The target was a DUF6471 domain-containing protein from Pseudomonadota.

Target sequence: MAAKGKDWKAKVKGTLKAELKRQGLSYADLAERLSAIGVKDNELNIKNKINRGTFTAIFLFQCLEAIGCRTIHLENL

Starting binder: SLEEDFDKFYKERKERVENFIKAGKSDEEILDVIYDIADEFLKKRFGKDYDYNNPTEEESKIQYFANEKVIEIAEKYIDKGKLEKILDDN

Co-folded model of the target and the binder:
């Protein structure tokens, strides 16, 4: 049983993963787009960073910029 | 070697993973403790200036190795199909 409503790690990574899914983007696609804006890392490192859910707000905003996402809806958390 | 160093580091800490399993923790929680151990290995190797979120190219290569080991270890405890679902593998 997951921690009730207090698992912020799951909320943060879930928000990013949901947007990738909505756009049909793989982790490889994300790695390529991050590279295009100067954020260089390999697909496996990016995948595991996201799935750990301990990435910085800086990384989150880099991901959102790279995939062209201008809004997130916190009311859905 | 890098692999020998990691394997020794993990062996000394694998009881943490086994304790989560015995306590009935979820697959996600088991994966998380494996991630934590790998992060501790990286912090020990690179010291106080290591930034997991902004690695140098050299650090990124060792992160890649450690991340491969995380998946390898996780596959021993978590069904491969469930692990792929947790990781959202495309």

Every structure and outcome here was computed rather than measured, and real binding may differ.

## Candidate 1: Y64K, N67L, D88K

We began with three mutations to the starting binder, our first reference. On its third helix, Tyr64 lay against the target's Asn42 and Leu44, and Asn67 hydrogen-bonded to target Asn45 and Asn48. In its tail, Asp88 touched target Lys17 and Tyr27.

On this prediction, Y64K, N67L and D88K would make binding far weaker, so we kept the reference. The model found no reliable arrangement for the complex. Adding lysines opposite a lysine-rich surface may have hurt, as may removing a hydrogen-bonding amide.

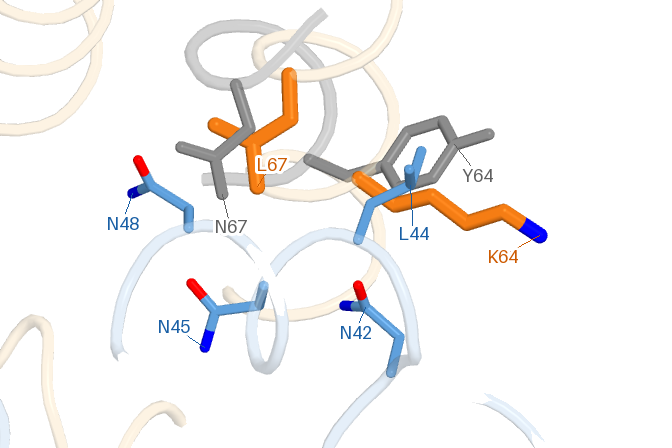
N67L and Y64K near target Asn42, Leu44, Asn45 and Asn48, with old side chains gray, new ones orange and target residues blue. In every panel, a dashed line is a polar contact in that particular model; the text follows the consensus of the predictions, so the two can differ.

## Candidate 2: Y35E

Y35E changed the binder's second helix, where Tyr35 hydrogen-bonded to the target's Asn48 and rested against Arg52.

Of the two, the reference was predicted to bind far better, and it stayed. The variant could not be placed with confidence. Glutamate might seem a natural partner for arginine, but it probably could not replace the ring's broad surface and the hydroxyl's reach.

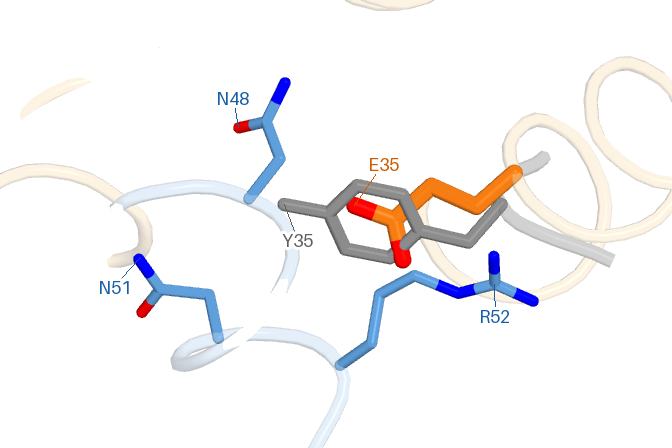
Y35E beside target Asn48, Asn51 and Arg52.

## Candidate 3: Y52M, L87M, D89N

The binder's loop residue Tyr52 lay against target Lys49 and Arg52. On its fourth helix, Leu87 touched target Asn51 and made backbone hydrogen bonds to Tyr27 and Asn51. Binder Asp89 formed a salt bridge with target Lys47.

Together, Y52M, L87M and D89N improved predicted affinity, and all three entered the reference. Met87 kept the backbone bonds and also reached target Lys47, while Met52 only grazed target Lys49. Asn89 traded the salt bridge for contact with target Tyr27, and binder Asn67 switched a hydrogen bond from target Asn48 to Arg52. This comparison alone could not assign the credit.

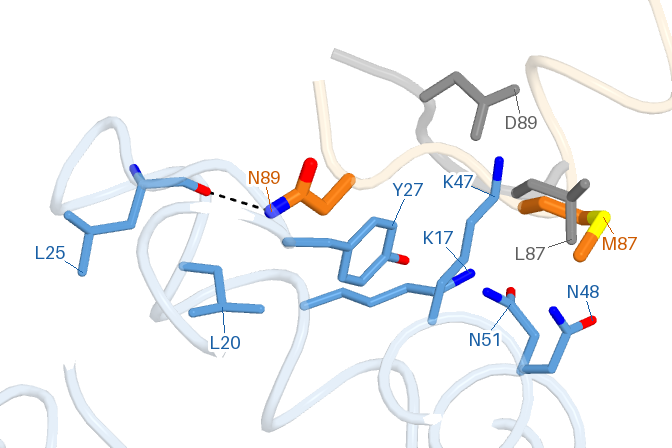
L87M and D89N with target Lys17, Tyr27, Lys47 and Asn51.

## Candidate 4: N53F

Next came N53F. In the binder's loop, Asn53 touched the target's Phe55 and Thr56 and hydrogen-bonded to the Thr56 backbone.

The substitution reduced predicted affinity and was dropped. Phenylalanine spread across target Lys49, Phe55, Thr56 and Phe59 but lost the hydrogen bond. A well-placed polar bond was apparently worth more here than extra hydrophobic surface.

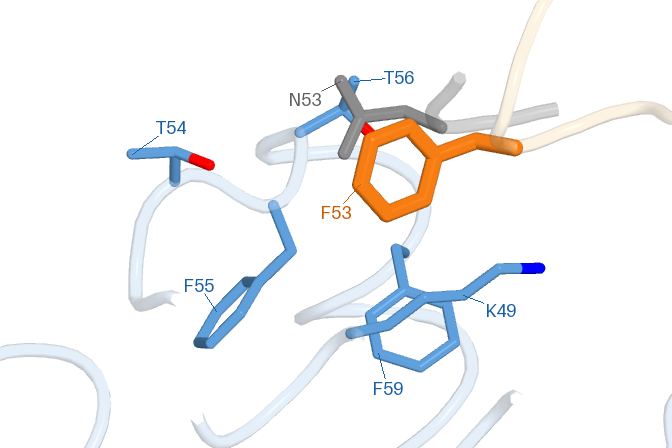
N53F among target Lys49, Phe55, Thr56 and Phe59.

## Candidate 5: D39M, E68K, I71E

Asp39, on the binder's second helix, formed a salt bridge with target Arg52. On the third helix, Glu68 and Ile71 both brushed target Leu44, and Ile71 also skimmed Asn48.

By this prediction, D39M, E68K and I71E would weaken binding, so none was kept. Lys68 settled against target Leu44 and Glu71 paired with target Lys47, but Met39 held no lasting contact. Binder Asn67 also lost its bond to target Arg52. The losses around that arginine may have outweighed the gains.

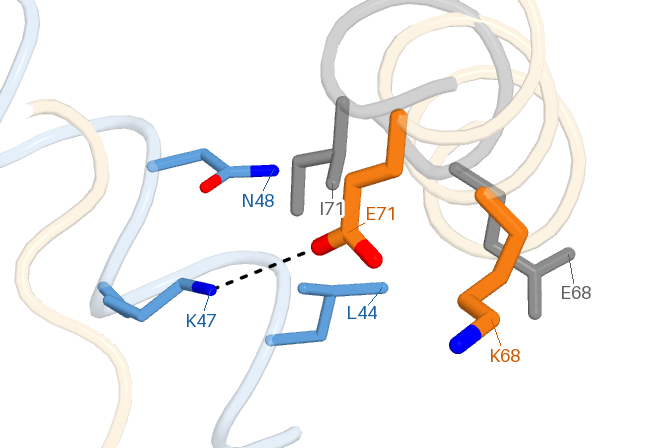
I71E and E68K near target Leu44, Lys47 and Asn48.

## Candidate 6: M87L

M87L restored the binder's original leucine. Met87 had been lying against target Lys47 and Asn51, with its backbone bonded to Tyr27 and Asn51.

Between the two, the better predicted binder was the reference, so methionine stayed. Leucine made the same contacts, which left the difference unexplained. Perhaps the unbranched, flexible methionine simply fitted better.

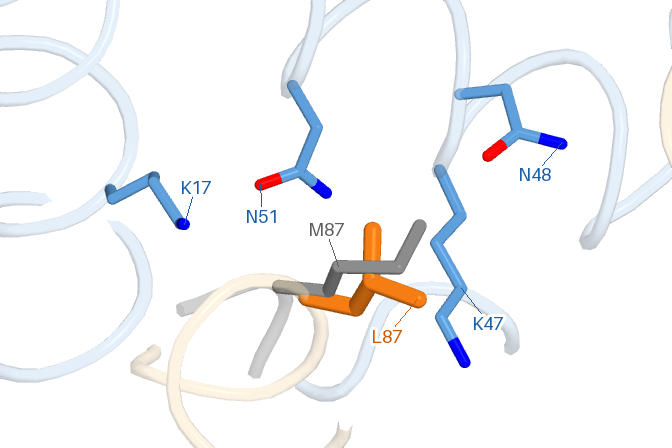
M87L beside target Lys17, Lys47, Asn48 and Asn51.

## Candidate 7: P55H, Q63H

The binder's Pro55, in a loop, and Gln63, on the third helix, both made glancing contact with target Asp41. Gln63 also brushed target Asn45.

P55H with Q63H greatly weakened predicted affinity, and we kept the reference. His55 remained peripheral and His63 pressed against target Asn45, while binder Tyr35, Asp39 and Asn53 each lost some packing. Removing the proline's rigidity or adding a ring at position 63 may have shifted the fit.

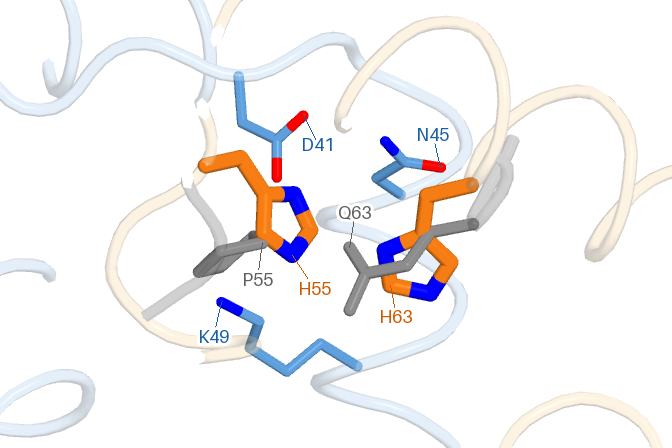
P55H and Q63H near target Asp41, Asn45 and Lys49.

## Candidate 8: N89D

N89D returned the original aspartate to the binder's tail, where Asn89 had been resting against target Tyr27.

This substitution enhanced predicted affinity and joined the reference. Asp89 recovered its salt bridge with target Lys47, and neighboring binder Asp88 formed one with target Lys17. An acidic tail appeared to suit these lysines, which suggested that candidate 3 had advanced despite D89N.

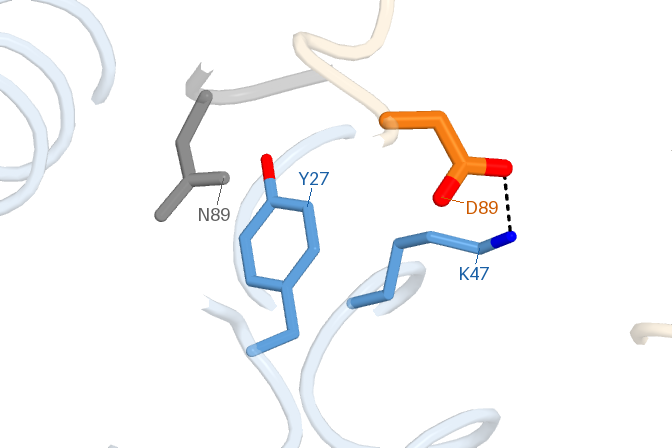
N89D with target Tyr27 and Lys47, the old binder laid onto the new pose.

## Candidate 9: K85E, M87L, D88I

On the binder's fourth helix, Lys85 had no persistent target contact, while Met87 touched target Lys47 and Asn51. Binder Asp88 paired with target Lys17.

On this prediction, K85E, M87L and D88I would make binding much weaker, and we discarded them. No trustworthy complex emerged. Leucine had already been unfavorable alone, and isoleucine could not form the aspartate's salt bridge, so the costs may have accumulated.

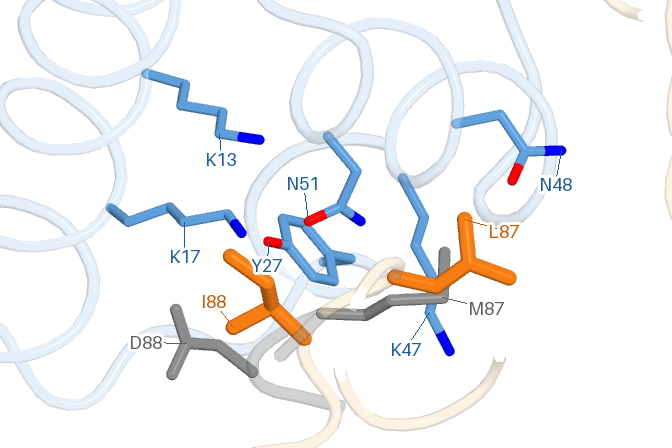
M87L and D88I with target Lys13, Lys17, Tyr27, Lys47 and Asn51.

## Candidate 10: Y64F, E68Y

Both mutations fell on the binder's third helix. Tyr64 covered target Asn42 and Leu44 and bonded through its backbone to Asn45, while Glu68 only grazed Leu44.

Set against the Y64F and E68Y variant, the reference was predicted to bind far better, and it remained. Phe64 kept the same contacts, Tyr68 still hardly reached target Leu44, and binder Asp89 lost packing against target Lys47. Such modest changes did not explain so large a drop.

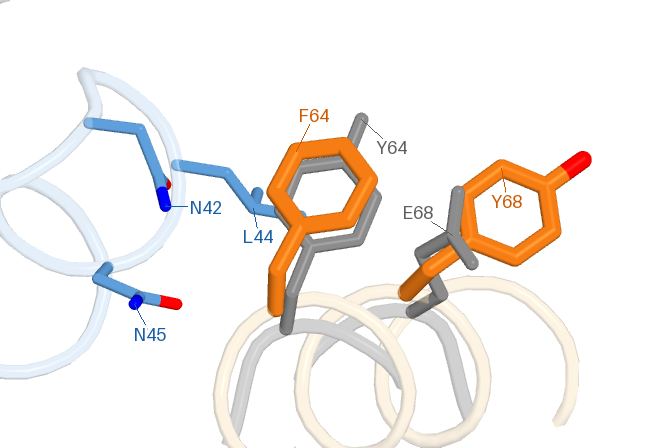
Y64F and E68Y beside target Asn42, Leu44 and Asn45.

## Candidate 11: Y35I, M87Q

The binder's Tyr35 now spanned target Asn48, Asn51 and Arg52, hydrogen-bonding to Asn48. Binder Met87 lay against target Lys47 and Asn51.

Y35I with M87Q sharply weakened predicted affinity, and neither was kept. Ile35 reached only target Arg52. Gln87 retained its contacts and added a backbone bond to target Lys17, but binder Asp88 lost its salt bridge to that lysine. As with Y35E, losing the tyrosine was a plausible cause, though the disturbed tail could also have mattered.

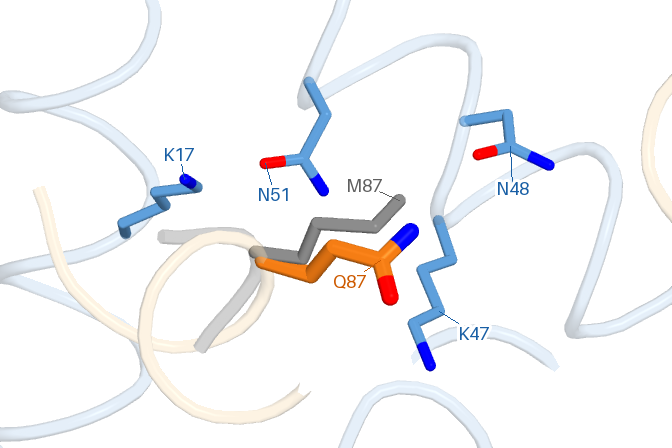
M87Q near target Lys17, Lys47, Asn48 and Asn51.

## Candidate 12: Q63T, I71L, D89R

On the binder's third helix, Gln63 skimmed target Asp41 and Asn45, and Ile71 skimmed Leu44, Lys47 and Asn48. Binder Asp89 held its salt bridge with target Lys47.

The Q63T, I71L and D89R substitutions greatly reduced predicted affinity, leaving the reference in place. Thr63 met target Asn45 and Leu71 stayed marginal. Arg89 lost the bridge and only brushed target Lys17 and Asn51. Reversing a charge among the target's lysines was a likely contributor.

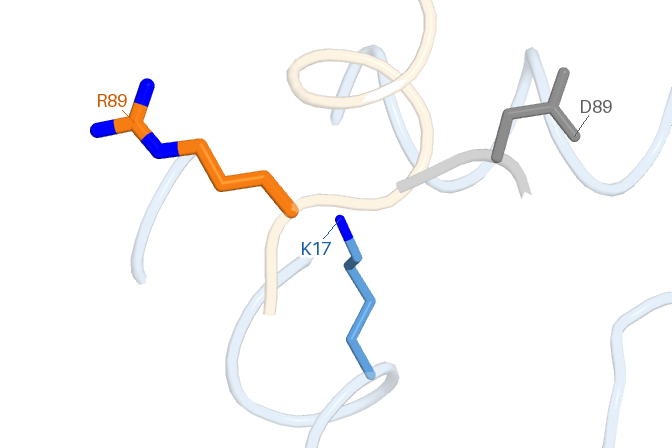
D89R and target Lys17, the old binder laid onto the new pose.

## Candidate 13: Y35W, N67D, D89N

Binder Tyr35 hydrogen-bonded to target Asn48, binder Asn67 did so to target Asn45 and Arg52, and binder Asp89 paired with target Lys47.

By this prediction, Y35W, N67D and D89N would make binding far weaker, so we moved on without them. Trp35 preserved the packing but lost the hydrogen bond. Asp67 bonded to target Asn48 and formed a salt bridge with Arg52, yet let go of Leu44 and Asn45. Asn89 lost target Lys47, and binder Ser60 lost its bond to target Asp41. New charge pairs apparently could not offset the disrupted network.

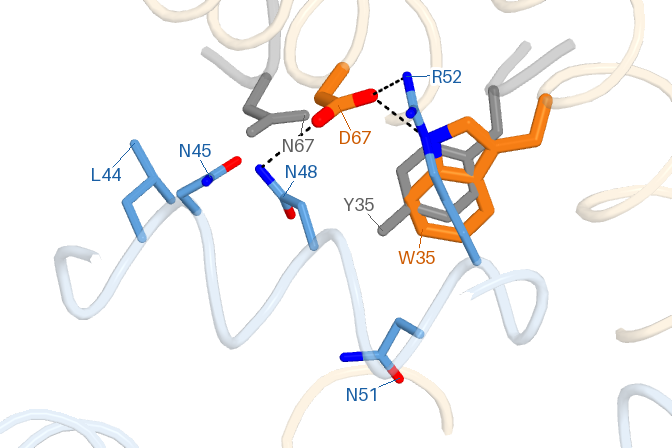
N67D and Y35W with target Leu44, Asn45, Asn48, Asn51 and Arg52.

## Candidate 14: E68M, I71E

E68M and I71E changed two lightly engaged positions on the binder's third helix. Both old side chains brushed target Leu44, and Ile71 also came near Lys47 and Asn48.

Of the two designs, the better predicted binder was the variant, which became the reference. Met68 settled onto target Leu44, while Glu71 formed a salt bridge with target Lys47 and a hydrogen bond to Asn48. Each seemed to match its neighbors, hydrophobic against leucine and acidic against lysine, though neither was tested alone.

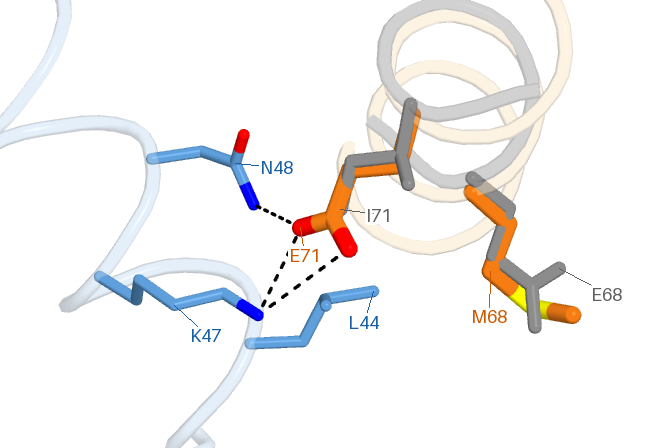
I71E and E68M beside target Leu44, Lys47 and Asn48.

## Candidate 15: D39M

D39M now appeared by itself. The binder's Asp39 lay against target Arg52 and formed a salt bridge with it.

The mutation weakened predicted affinity and was set aside. Methionine still touched the arginine but could not pair with its charge, and binder Asn67 again lost its bond there. The aspartate probably helped position target Arg52, which could also account for part of candidate 5's decline.

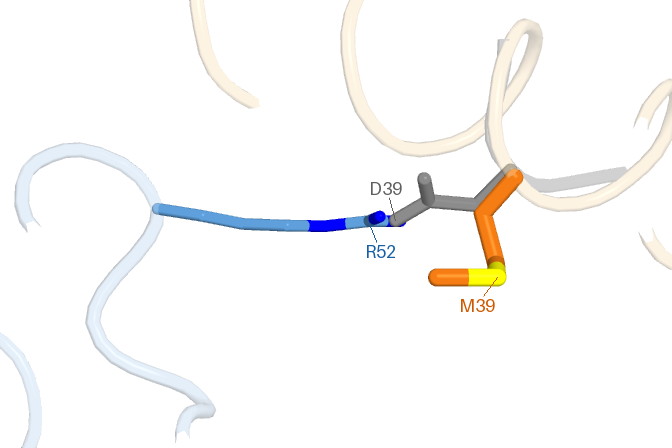
D39M next to target Arg52.

## Candidate 16: N53F, M87L

Here two earlier mutations were combined. Binder Asn53 bonded to the backbone of target Thr56, and binder Met87 touched target Lys47 and Asn51.

N53F with M87L reduced predicted affinity, so the reference stood. Phe53 again exchanged the hydrogen bond for wider packing, and this time Leu87 lost contact with target Lys47. The result agreed with what each mutation had done separately.

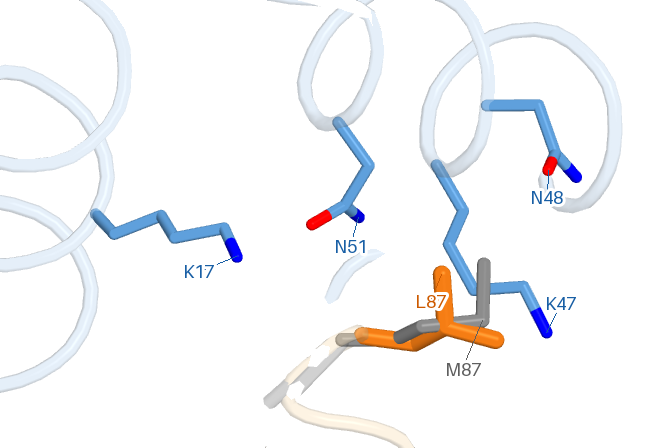
M87L with target Lys17, Lys47, Asn48 and Asn51.

## Candidate 17: S60D, Q63R

On the binder's third helix, Ser60 hydrogen-bonded to target Asp41 and Asn45, which binder Gln63 touched only lightly.

On this prediction, S60D and Q63R would make binding much weaker, and both were dropped. Each new side chain merely grazed target Asn45, and binder Asn53 lost its bond to target Thr56. Aspartate lacks serine's donor hydroxyl and may have been repelled by target Asp41, although the arginine's share remained unknown.

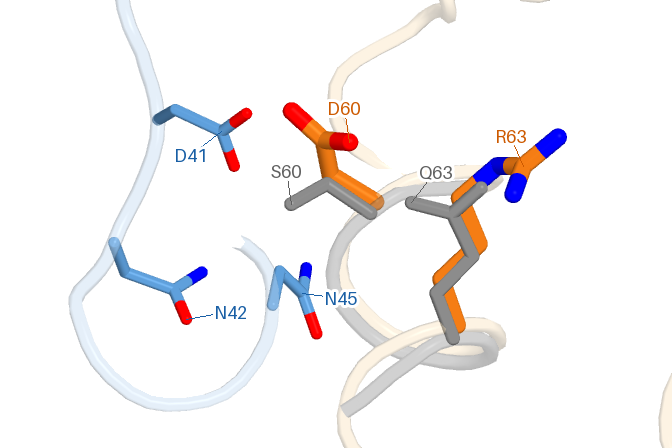
S60D and Q63R near target Asp41, Asn42 and Asn45.

## Candidate 18: N67Q

N67Q lengthened a side chain by one methylene group. The binder's Asn67 nestled against target Leu44 and Asn48 and hydrogen-bonded to Asn45 and Arg52.

Of the two, the reference was predicted to bind far better, and it stayed. Gln67 only brushed target Lys47 and Asn48. Binder Tyr35 also lost target Asn48, and binder Ser60 lost its bond to target Asp41. The site seemed to need an amide at just asparagine's reach.

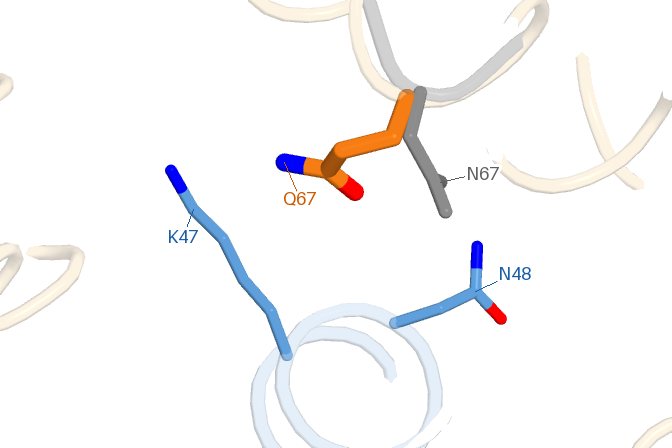
N67Q with target Lys47 and Asn48, the old binder laid onto the new pose.

## What the predictions favored

The best design overall was candidate 14, carrying Y52M, E68M, I71E and L87M. Its interface was modelled confidently, and it was predicted to bind far better than the start.

Final binder: SLEEDFDKFYKERKERVENFIKAGKSDEEILDVIYDIADEFLKKRFGKDYDMNNPTEEESKIQYFANMKVEEIAEKYIDKGKLEKIMDDN

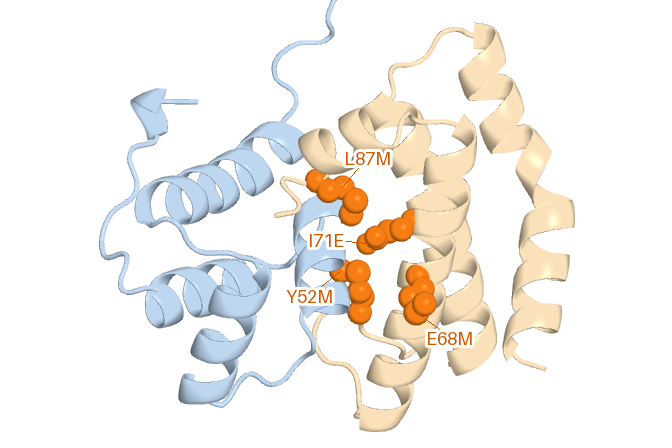
The final complex, with the target pale blue, the binder pale orange and side chains that differ from the start as orange spheres.

The predictions favored a precise polar core. Binder Asn67 engaged target Asn45 and Arg52, Tyr35 offered a ring and hydroxyl to target Asn48, and Asn53 bonded to the backbone of target Thr56. Binder Ser60 and Tyr64 also anchored the target's stretch from Asp41 to Asn45, though they were only ever changed alongside other residues.

Around that core, the predictions favored acids facing the target's positive charges: binder Asp39 at Arg52, Glu71 and Asp89 at Lys47, and Asp88 at Lys17 and Lys21. Binder Asp32, never varied, paired with target Lys9. Methionine was preferred to leucine at binder position 87, against target Lys47 and Asn51. It also sat at 68, against target Leu44, and at 52, against target Arg52, although its individual value at those two positions was not established.

The changes to avoid, on these predictions, were neutralizing or reversing the acids at binder positions 39, 88 and 89, replacing Tyr35, trading Asn53's hydrogen bond for hydrophobic bulk, and lengthening Asn67.